# Design review: a nanobody against a group 1 truncated hemoglobin

The target was a bacterial group 1 truncated hemoglobin, a compact heme-binding protein.

Target sequence: MSKTLYERIGGEPAVNAAVDIFYRKVLNDPRINRFFDNVDMEKQAAKQKAFLTMAFGGPHSYTGQDMRTGHAHLVKMGLNDSHFDAVVEDLGATLVELNVPQELINEVVAICEPTRNDVLGR

Starting nanobody sequence: EVQLVESGGGLVQPGGSLTLSCAASGFTSIISRMAWYRQAPGKKRELVAYIYRNGDTGYMKSVKGRFTISRDNAKNSVYLQMNSLRAEDTAVYYCAAFIRSSYRDYWGQGTLVTVSS

The two are predicted to dock like this:
């Protein structure tokens, strides 16, 4: 087995750097920042780290049920496809800022796309 | 070489109006979103308004109802009509273009808007 996507991006240090940049981008994104409003910053950072570890193909157990349960309240607030798309855009831009090669960015996005229906409760 | 060129900035009295324009050139990919940002001295750059290729828009709270963003997809141009200008609108205004296929933003050099008596 060749290097995993996680290893190629830089493992946990790369995830940690991505969490900081990604969180800054989503909080400053008026399309979606209301879904991050009034949250425990420590718990939110842990959730973002877990998500990005999964998106990078790293060592993490994360299920579709976890995605449903964790986003159910946001679906009640009106979370829809446009918000999912905006989050993916911010994730992609995070990886650009980290100088991740485009082919690896595309792989990360491809890992995220299957989570759409679980995130949106469909 | 991709370029974004802003124009239309200047000095205007409170209550006045300005139209900012931005022309994008050299792009070979579709520009999915165009936006205006501004940065006042000593402050962080903030999103003022954005517009998608399909016409969907959004505005920061303090400019809603006073500013109108529009775009011409054929010209790859974006405009910001600024009405009822206030001193707090004084800033350098930057045009930005986002390419969804590469997740990259491109920025102009900025145009200064000064609102003062």
């Amino acid at each position: 087995m060749s290097k995993t996507l996680y290893e190629r991006i830089g493992g946990e240090p790369a995830v940690n750097a991505a969490v900081d940049i990604f969180y800054r981008k989503v909080l400053n994104d008026p399309r979606i920042n209301r879904f991050f409003d009034n949250v425990d910053m420590e718990k939110q950072a842990a959730k973002q780290k877990a998500f990005l570890t999964m998106a990078f193909g790293g060592p993490h157990s994360y299920t579709g049920q976890d995605m449903r349960t964790g986003h159910a309240h946001l679906v009640k607030m009106g979370l829809n496809d446009s918000h999912f798309d905006a989050v993916v855009e911010d994730l992609g831009a995070t990886l650009v800022e980290l100088n991740v090669p485009q082919e690896l960015i595309n792989e990360v996005v491809a890992i995220c796309e299957p989570t759409r229906n679980d995130v949106l409760g469909r | 070489e991709v370029q974004l060129v802003e124009s239309g900035g200047g000095l205007v009295q409170p209550g006045g109006s300005l139209t900012l324009s931005c022309a994008a050139s050299g792009f070979t990919s579709i520009i999915s979103r165009m936006a205006w940002y501004r940065q006042a001295p000593g402050k962080k750059r903030e999103l003022v308004a954005y517009i998608y290729r399909n016409g969907d828009t959004g505005y920061m709270k303090s400019v809603k109802g006073r500013f109108t963003i529009s775009r011409d997809n054929a010209k790859n141009s974006v405009y910001l009509q600024m009405n009822s200008l206030r001193a707090e609108d004084t800033a350098v205004y930057y045009c930005a273009a986002f390419i969804r296929s590469s997740y990259r933003d491109y920025w102009g050099q900025g145009t200064l808007v000064t609102v003062s008596s």

The site comprised target loop residues P30 and R31 and a helical surface. That surface offered polar side chains, including S82, D85, E89 and Q102, and a nonpolar patch of V88, G92, V96, I105 and V109. Numbering runs sequentially along each chain, without an antibody scheme. All structures and outcomes here were computed, not measured.

In the starting binder, framework L47 lay against target P30, while Y50 and Y52 of CDR2 met target R31. Binder R33 in CDR1 formed a salt bridge with target E89, though close to the like charge of target R31. CDR3 placed F98 and R100 against E89, and Y103 and R104 on the nonpolar patch. Each mutant was built on and compared with the reference, the best design up to that point.

## 1. S102T

The predicted direction of binding with S102T was upward. Serine at this CDR3 position had only grazed target V96 and Q102, whereas threonine rested against Q102. Threonine keeps the hydroxyl and adds a methyl group, which probably gave the closer fit. This mutant became the reference.

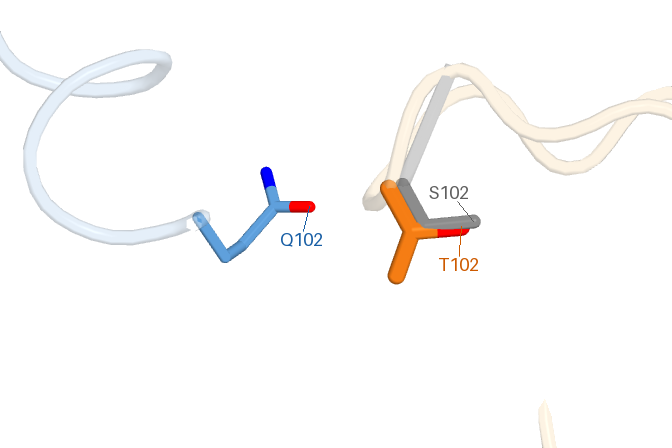
S102T beside target Q102, with the old side chain gray, the new one orange and the target residue blue. In every panel, a dashed line is a polar contact in that particular model; some don't hold up in repeat predictions, and the text doesn't count them.

## 2. Y50H+F98Y+R100K

Y50H+F98Y+R100K was predicted to leave the nanobody less able to bind. Binder H50 and Y98 preserved the contacts with target R31 and E89, respectively. K100, however, lost arginine's packing and salt bridge with E89, and binder Y52 and Y103 also let go of that glutamate. A looser hold on E89 was a plausible cause, though no single replacement could be blamed.

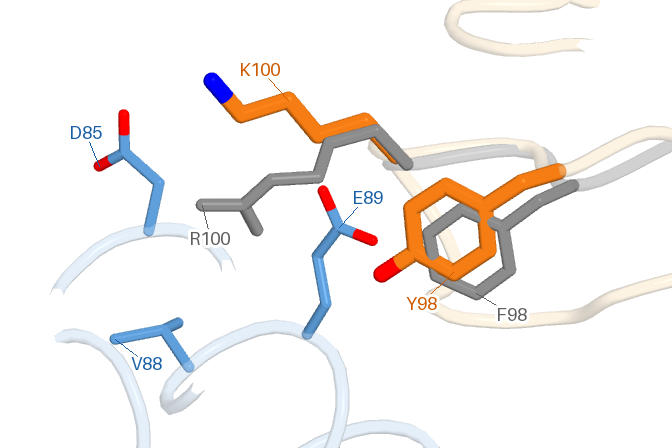
R100K and F98Y with target D85, V88 and E89.

## 3. Y52E+I99A+R100A+T102E

For Y52E+I99A+R100A+T102E, computed binding was far lower. The mutant could not be placed reliably, so only the old contacts offered clues. Binder Y52 had hydrogen-bonded to target R31 and E89, and R100 had paired with E89. Removing both while adding two carboxylates probably suited this acidic surface poorly.

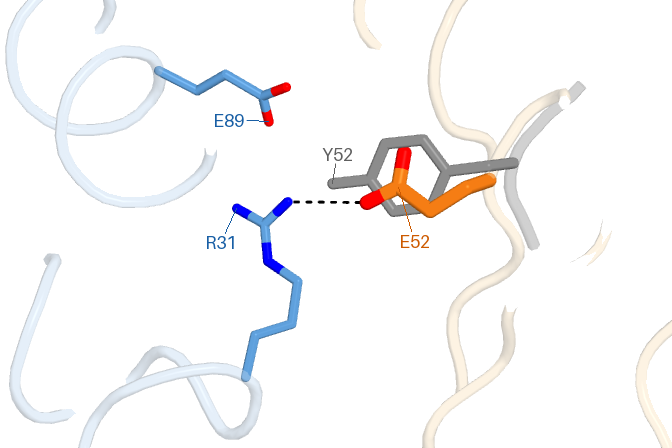
Y52E with target R31 and E89.

## 4. Y50R+S101Y+R104A

The modelled effect of Y50R+S101Y+R104A was to weaken binding greatly. No dependable arrangement of the complex emerged. Y50R put a positive charge where a ring had met target R31, R104A removed the side chain lying on target V96, and S101Y added bulk near target Q102 and N106. Any of these could have contributed.

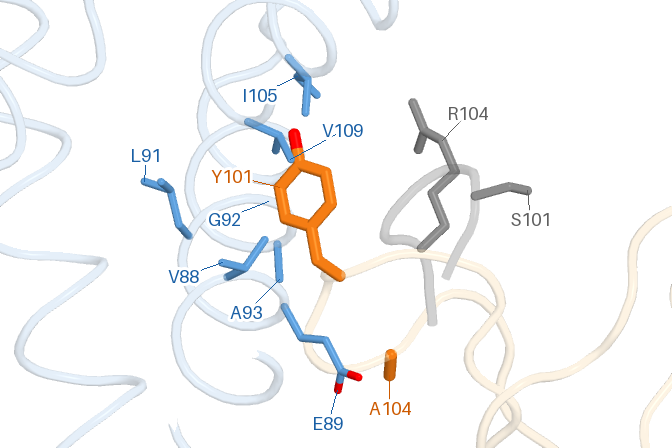
S101Y and R104A laid onto the reference pose, with target residues including E89, G92 and I105.

## 5. R33Y+Y52E+R100A+T102E

With R33Y+Y52E+R100A+T102E, predicted binding went sharply downward. The binder's position was uncertain, leaving the new contacts unknown. Both arginines that had paired with target E89 were gone, and two glutamates had arrived. As in mutant 3, charge repulsion and the loss of the Y52 hydrogen bonds were likely factors.

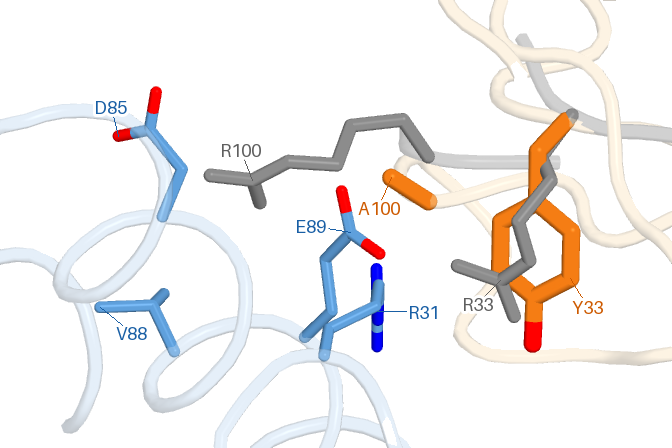
R33Y and R100A laid onto the reference pose, with target R31, D85, V88 and E89.

## 6. Y50W

The Y50W mutant was expected to bind about as well as the reference. The larger ring reached target P30 as well as R31, but binder Y52 lost its hydrogen bond to target E89, and T102 no longer rested on target Q102. The gain and losses may have cancelled. The reference stayed unchanged.

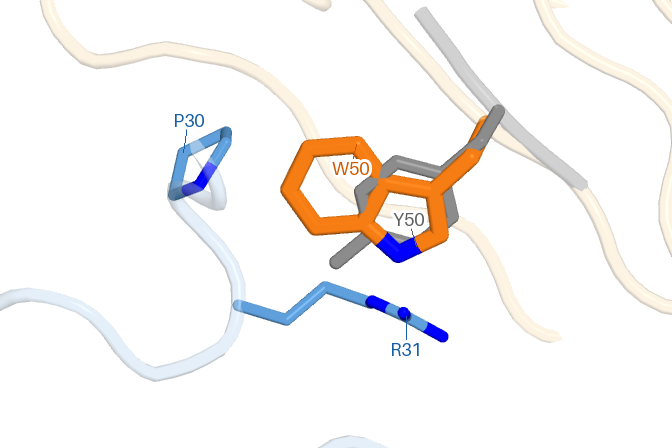
Y50W with target P30 and R31.

## 7. Y52Q+R100H+R104H

For Y52Q+R100H+R104H, modelled binding was lower. Binder Q52 only brushed target R31, without either of tyrosine's hydrogen bonds. H100 still lay against target E89 but traded the salt bridge for a hydrogen bond, while H104 stayed on target V96. Histidine is mostly neutral, so reduced positive charge may have compounded the loss of the tyrosine.

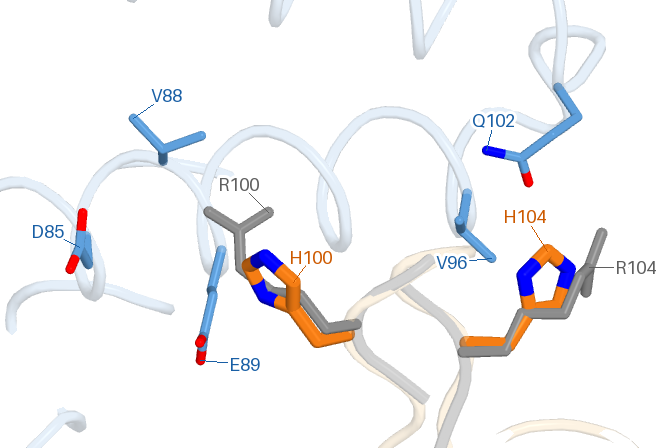
R100H and R104H with target D85, V88, E89, V96 and Q102.

## 8. Y50Q+Y52Q+T102Y+Y103L

Y50Q+Y52Q+T102Y+Y103L weakened predicted binding severely. The complex had no trustworthy geometry. Three interface tyrosines had been removed, two from target R31 and one from target E89, G92, I105 and V109. Glutamine and leucine probably could not reproduce those broad ring contacts, and the effect of the new tyrosine could not be separated.

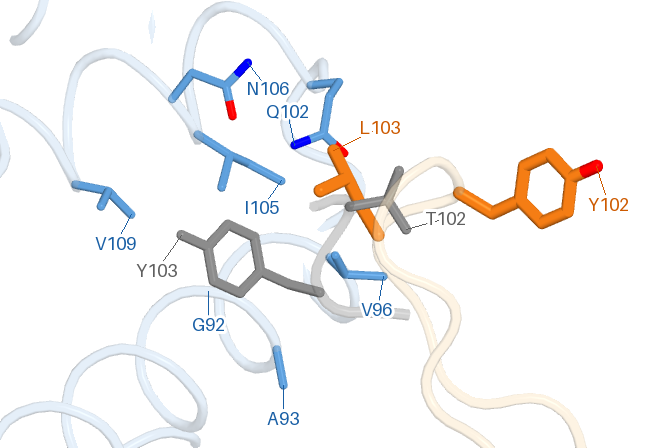
Y103L and T102Y laid onto the reference pose, with target residues including G92, V96, Q102 and I105.

## 9. Y50W+R53K+Y103W

The computed direction of binding for Y50W+R53K+Y103W was upward. Binder W103 kept the tyrosine's partners and added target V88 and V96, spreading across the nonpolar patch. Because target G92 has no side chain, it plausibly left room for a wide, flat ring against the helix. Binder W50 stayed on target R31, and position 53 had no stable contact before or after.

Elsewhere, binder L47 reached target R31, and Y52 settled against target S82 and D85. Binder R100 left target E89 and paired with E113, while T102 lost its packing with target Q102. Y103W was the likeliest contributor, since Y50W alone had been neutral, but it was not isolated. All three replacements entered the reference.

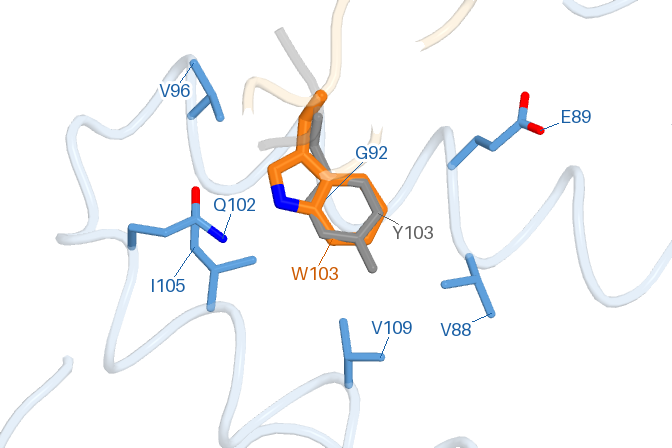
Y103W with target V88, E89, G92, V96, Q102, I105 and V109.

## 10. I99V

I99V was predicted to leave the nanobody about as able to bind as before. Neither side chain at this CDR3 position engaged the target consistently, which may explain why losing one carbon mattered little. A backbone hydrogen bond appeared between binder R100 and target Q102 without evident benefit. The replacement was not kept.

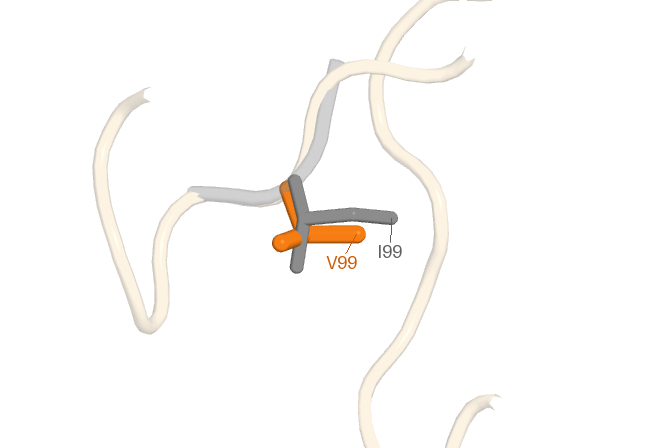
I99V, with no target residue near enough to be drawn.

## 11. S29F+I30S+I99V

For S29F+I30S+I99V, expected binding was lower. Neither the two CDR1 positions nor position 99 made lasting target contact, before or after. Binder Y52 moved a hydrogen bond from the backbone of target A86 to that of S82, and lost its hydrogen bond and packing with target E89. These indirect changes did not establish a cause.

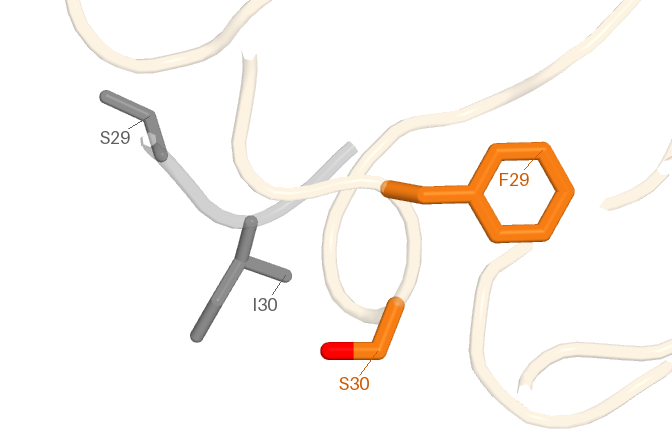
S29F and I30S, with the old binder laid onto the new pose and no target residue near enough to be drawn.

## 12. W50Y+Y52E+R100S+W103Y

The computed effect of W50Y+Y52E+R100S+W103Y was to weaken binding greatly. Binder E52 merely skimmed target R31, where tyrosine had also engaged S82, D85, A86 and E89. Binder Y103 gave up target V88 and V96, S100 lost the salt bridge to target E113, and Y50, L47 and M60 all loosened on the target loop.

Binder R104 gained packing on target V96, and binder D56 moved away from the like charge of target D81, but neither compensated. Earlier references had carried tyrosines at 50 and 103, so Y52E and R100S probably added to the cost of those reversions.

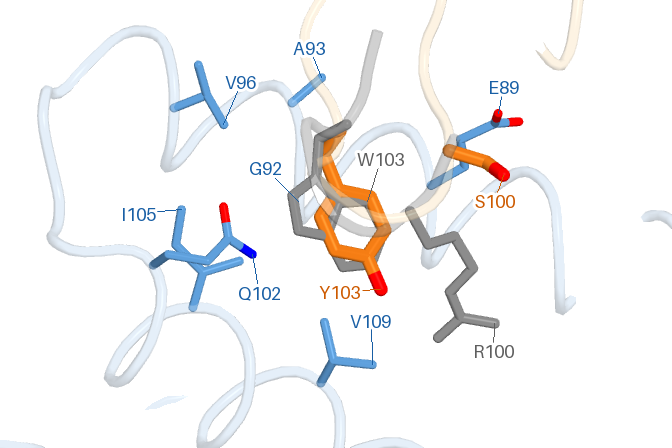
W103Y and R100S with target residues including E89, G92, V96, I105 and V109.

## 13. S32K

With S32K alone, modelled binding moved steeply downward. This CDR1 serine had made only glancing contact with target E89. Lysine might have seemed a natural partner for that glutamate, but the binder shifted and K32 ended up faintly touching target D20. The original arrangement may have lacked room for a long side chain, or tolerated no further positive charge beside binder R33.

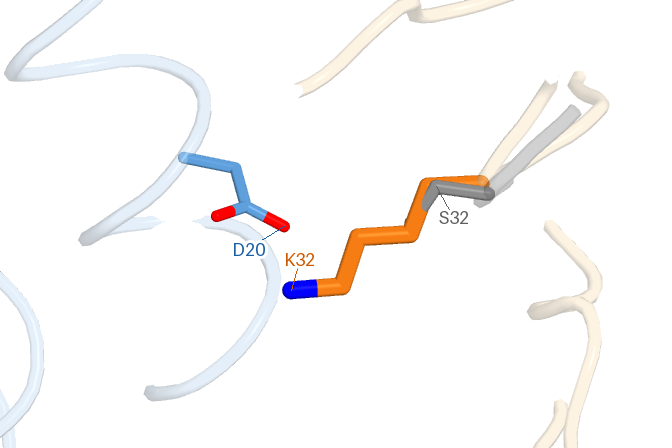
S32K with target D20, the old binder laid onto the new pose.

## 14. S29F+I30S+S101Q+D105E

S29F+I30S+S101Q+D105E was predicted to leave the nanobody better able to bind. Binder Q101 grazed target Q102 as serine had, and the other three positions remained without stable contacts. Binder Y52 rearranged just as in mutant 11, which had fared worse, so the contacts did not explain the gain. The two mutants differed only at binder positions 99, 101 and 105, which pointed to CDR3 without singling out a residue. All four replacements entered the reference.

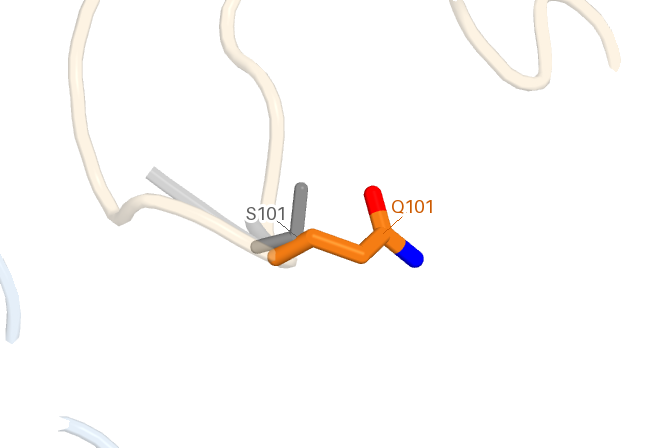
S101Q, with no target residue near enough to be drawn.

## 15. Y52N+F98G+R100Q

For Y52N+F98G+R100Q, predicted binding was much lower. No reliable placement was found. In the reference, binder Y52 had linked target R31 with S82 and D85, and F98 had covered target E89, while R100 only brushed target V88 and V109. Losing the two rings was therefore the likelier cause, and glycine may also have made CDR3 more flexible.

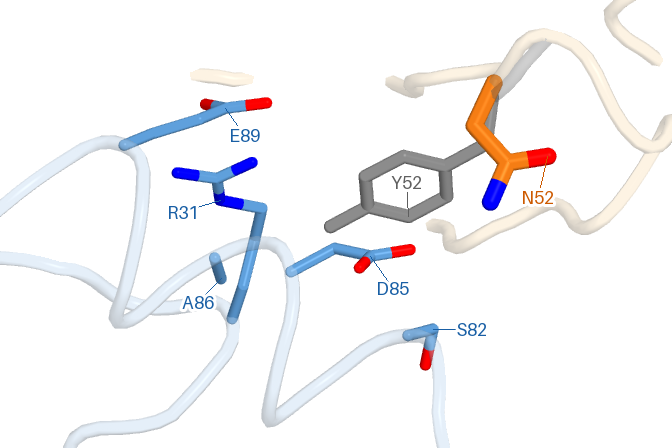
Y52N laid onto the reference pose, with target R31, S82, D85, A86 and E89.

## 16. W50D

W50D by itself weakened computed binding severely. Tryptophan had lain against target R31, whereas aspartate hardly reached it, and binder M60 lost contact with target P30. Despite its complementary charge, aspartate was probably too short and too polar to stand in for a ring against the arginine.

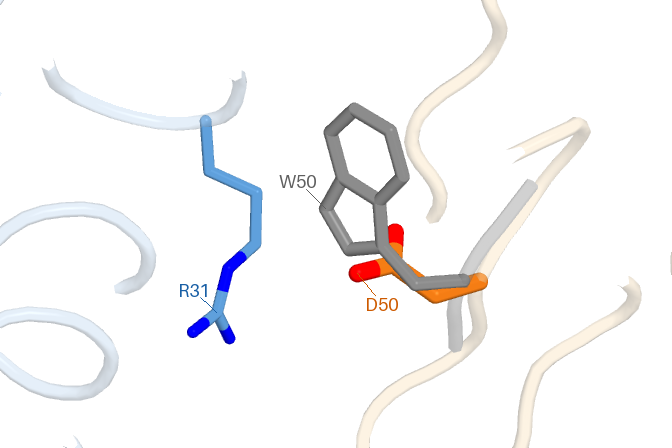
W50D with target R31.

## The best design and what the target favored

Mutant 14 was the best overall, carrying S29F+I30S+Y50W+R53K+S101Q+S102T+Y103W+D105E relative to the start. It was predicted to bind far better than the starting nanobody, and its interface was modelled with confidence.

Final nanobody sequence: EVQLVESGGGLVQPGGSLTLSCAASGFTFSISRMAWYRQAPGKKRELVAWIYKNGDTGYMKSVKGRFTISRDNAKNSVYLQMNSLRAEDTAVYYCAAFIRQTWREYWGQGTLVTVSS

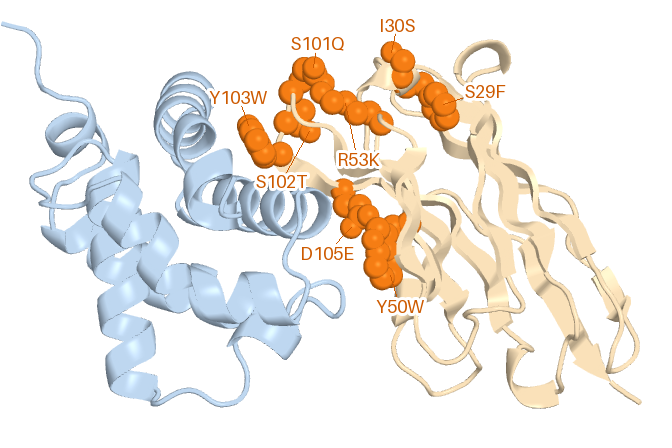
The final complex, with the target pale blue, the binder pale orange and side chains that differ from the start as orange spheres.

The predictions favored a largely aromatic interface. Binder W103 covered the nonpolar patch around target G92, with R104 beside it on V96. Binder position 50 suited tryptophan or tyrosine against target R31, supported by framework L47 and M60 on the target loop. Binder Y52 supplied both packing and hydrogen bonds between loop and helix, and every mutant replacing it fared worse, although none replaced it alone. Binder F98 and R33 met target E89 with a ring and a positive charge, whereas the R100 salt bridge to E89 was dispensable. Threonine was preferred to serine at binder position 102.

The predictions disfavored aspartate at binder position 50, lysine at 32, and combinations that stripped away interface rings or removed arginines while adding glutamates. An opposite charge near a target residue was not enough in either single replacement that offered one, which suggested that fit and aromatic coverage should come first.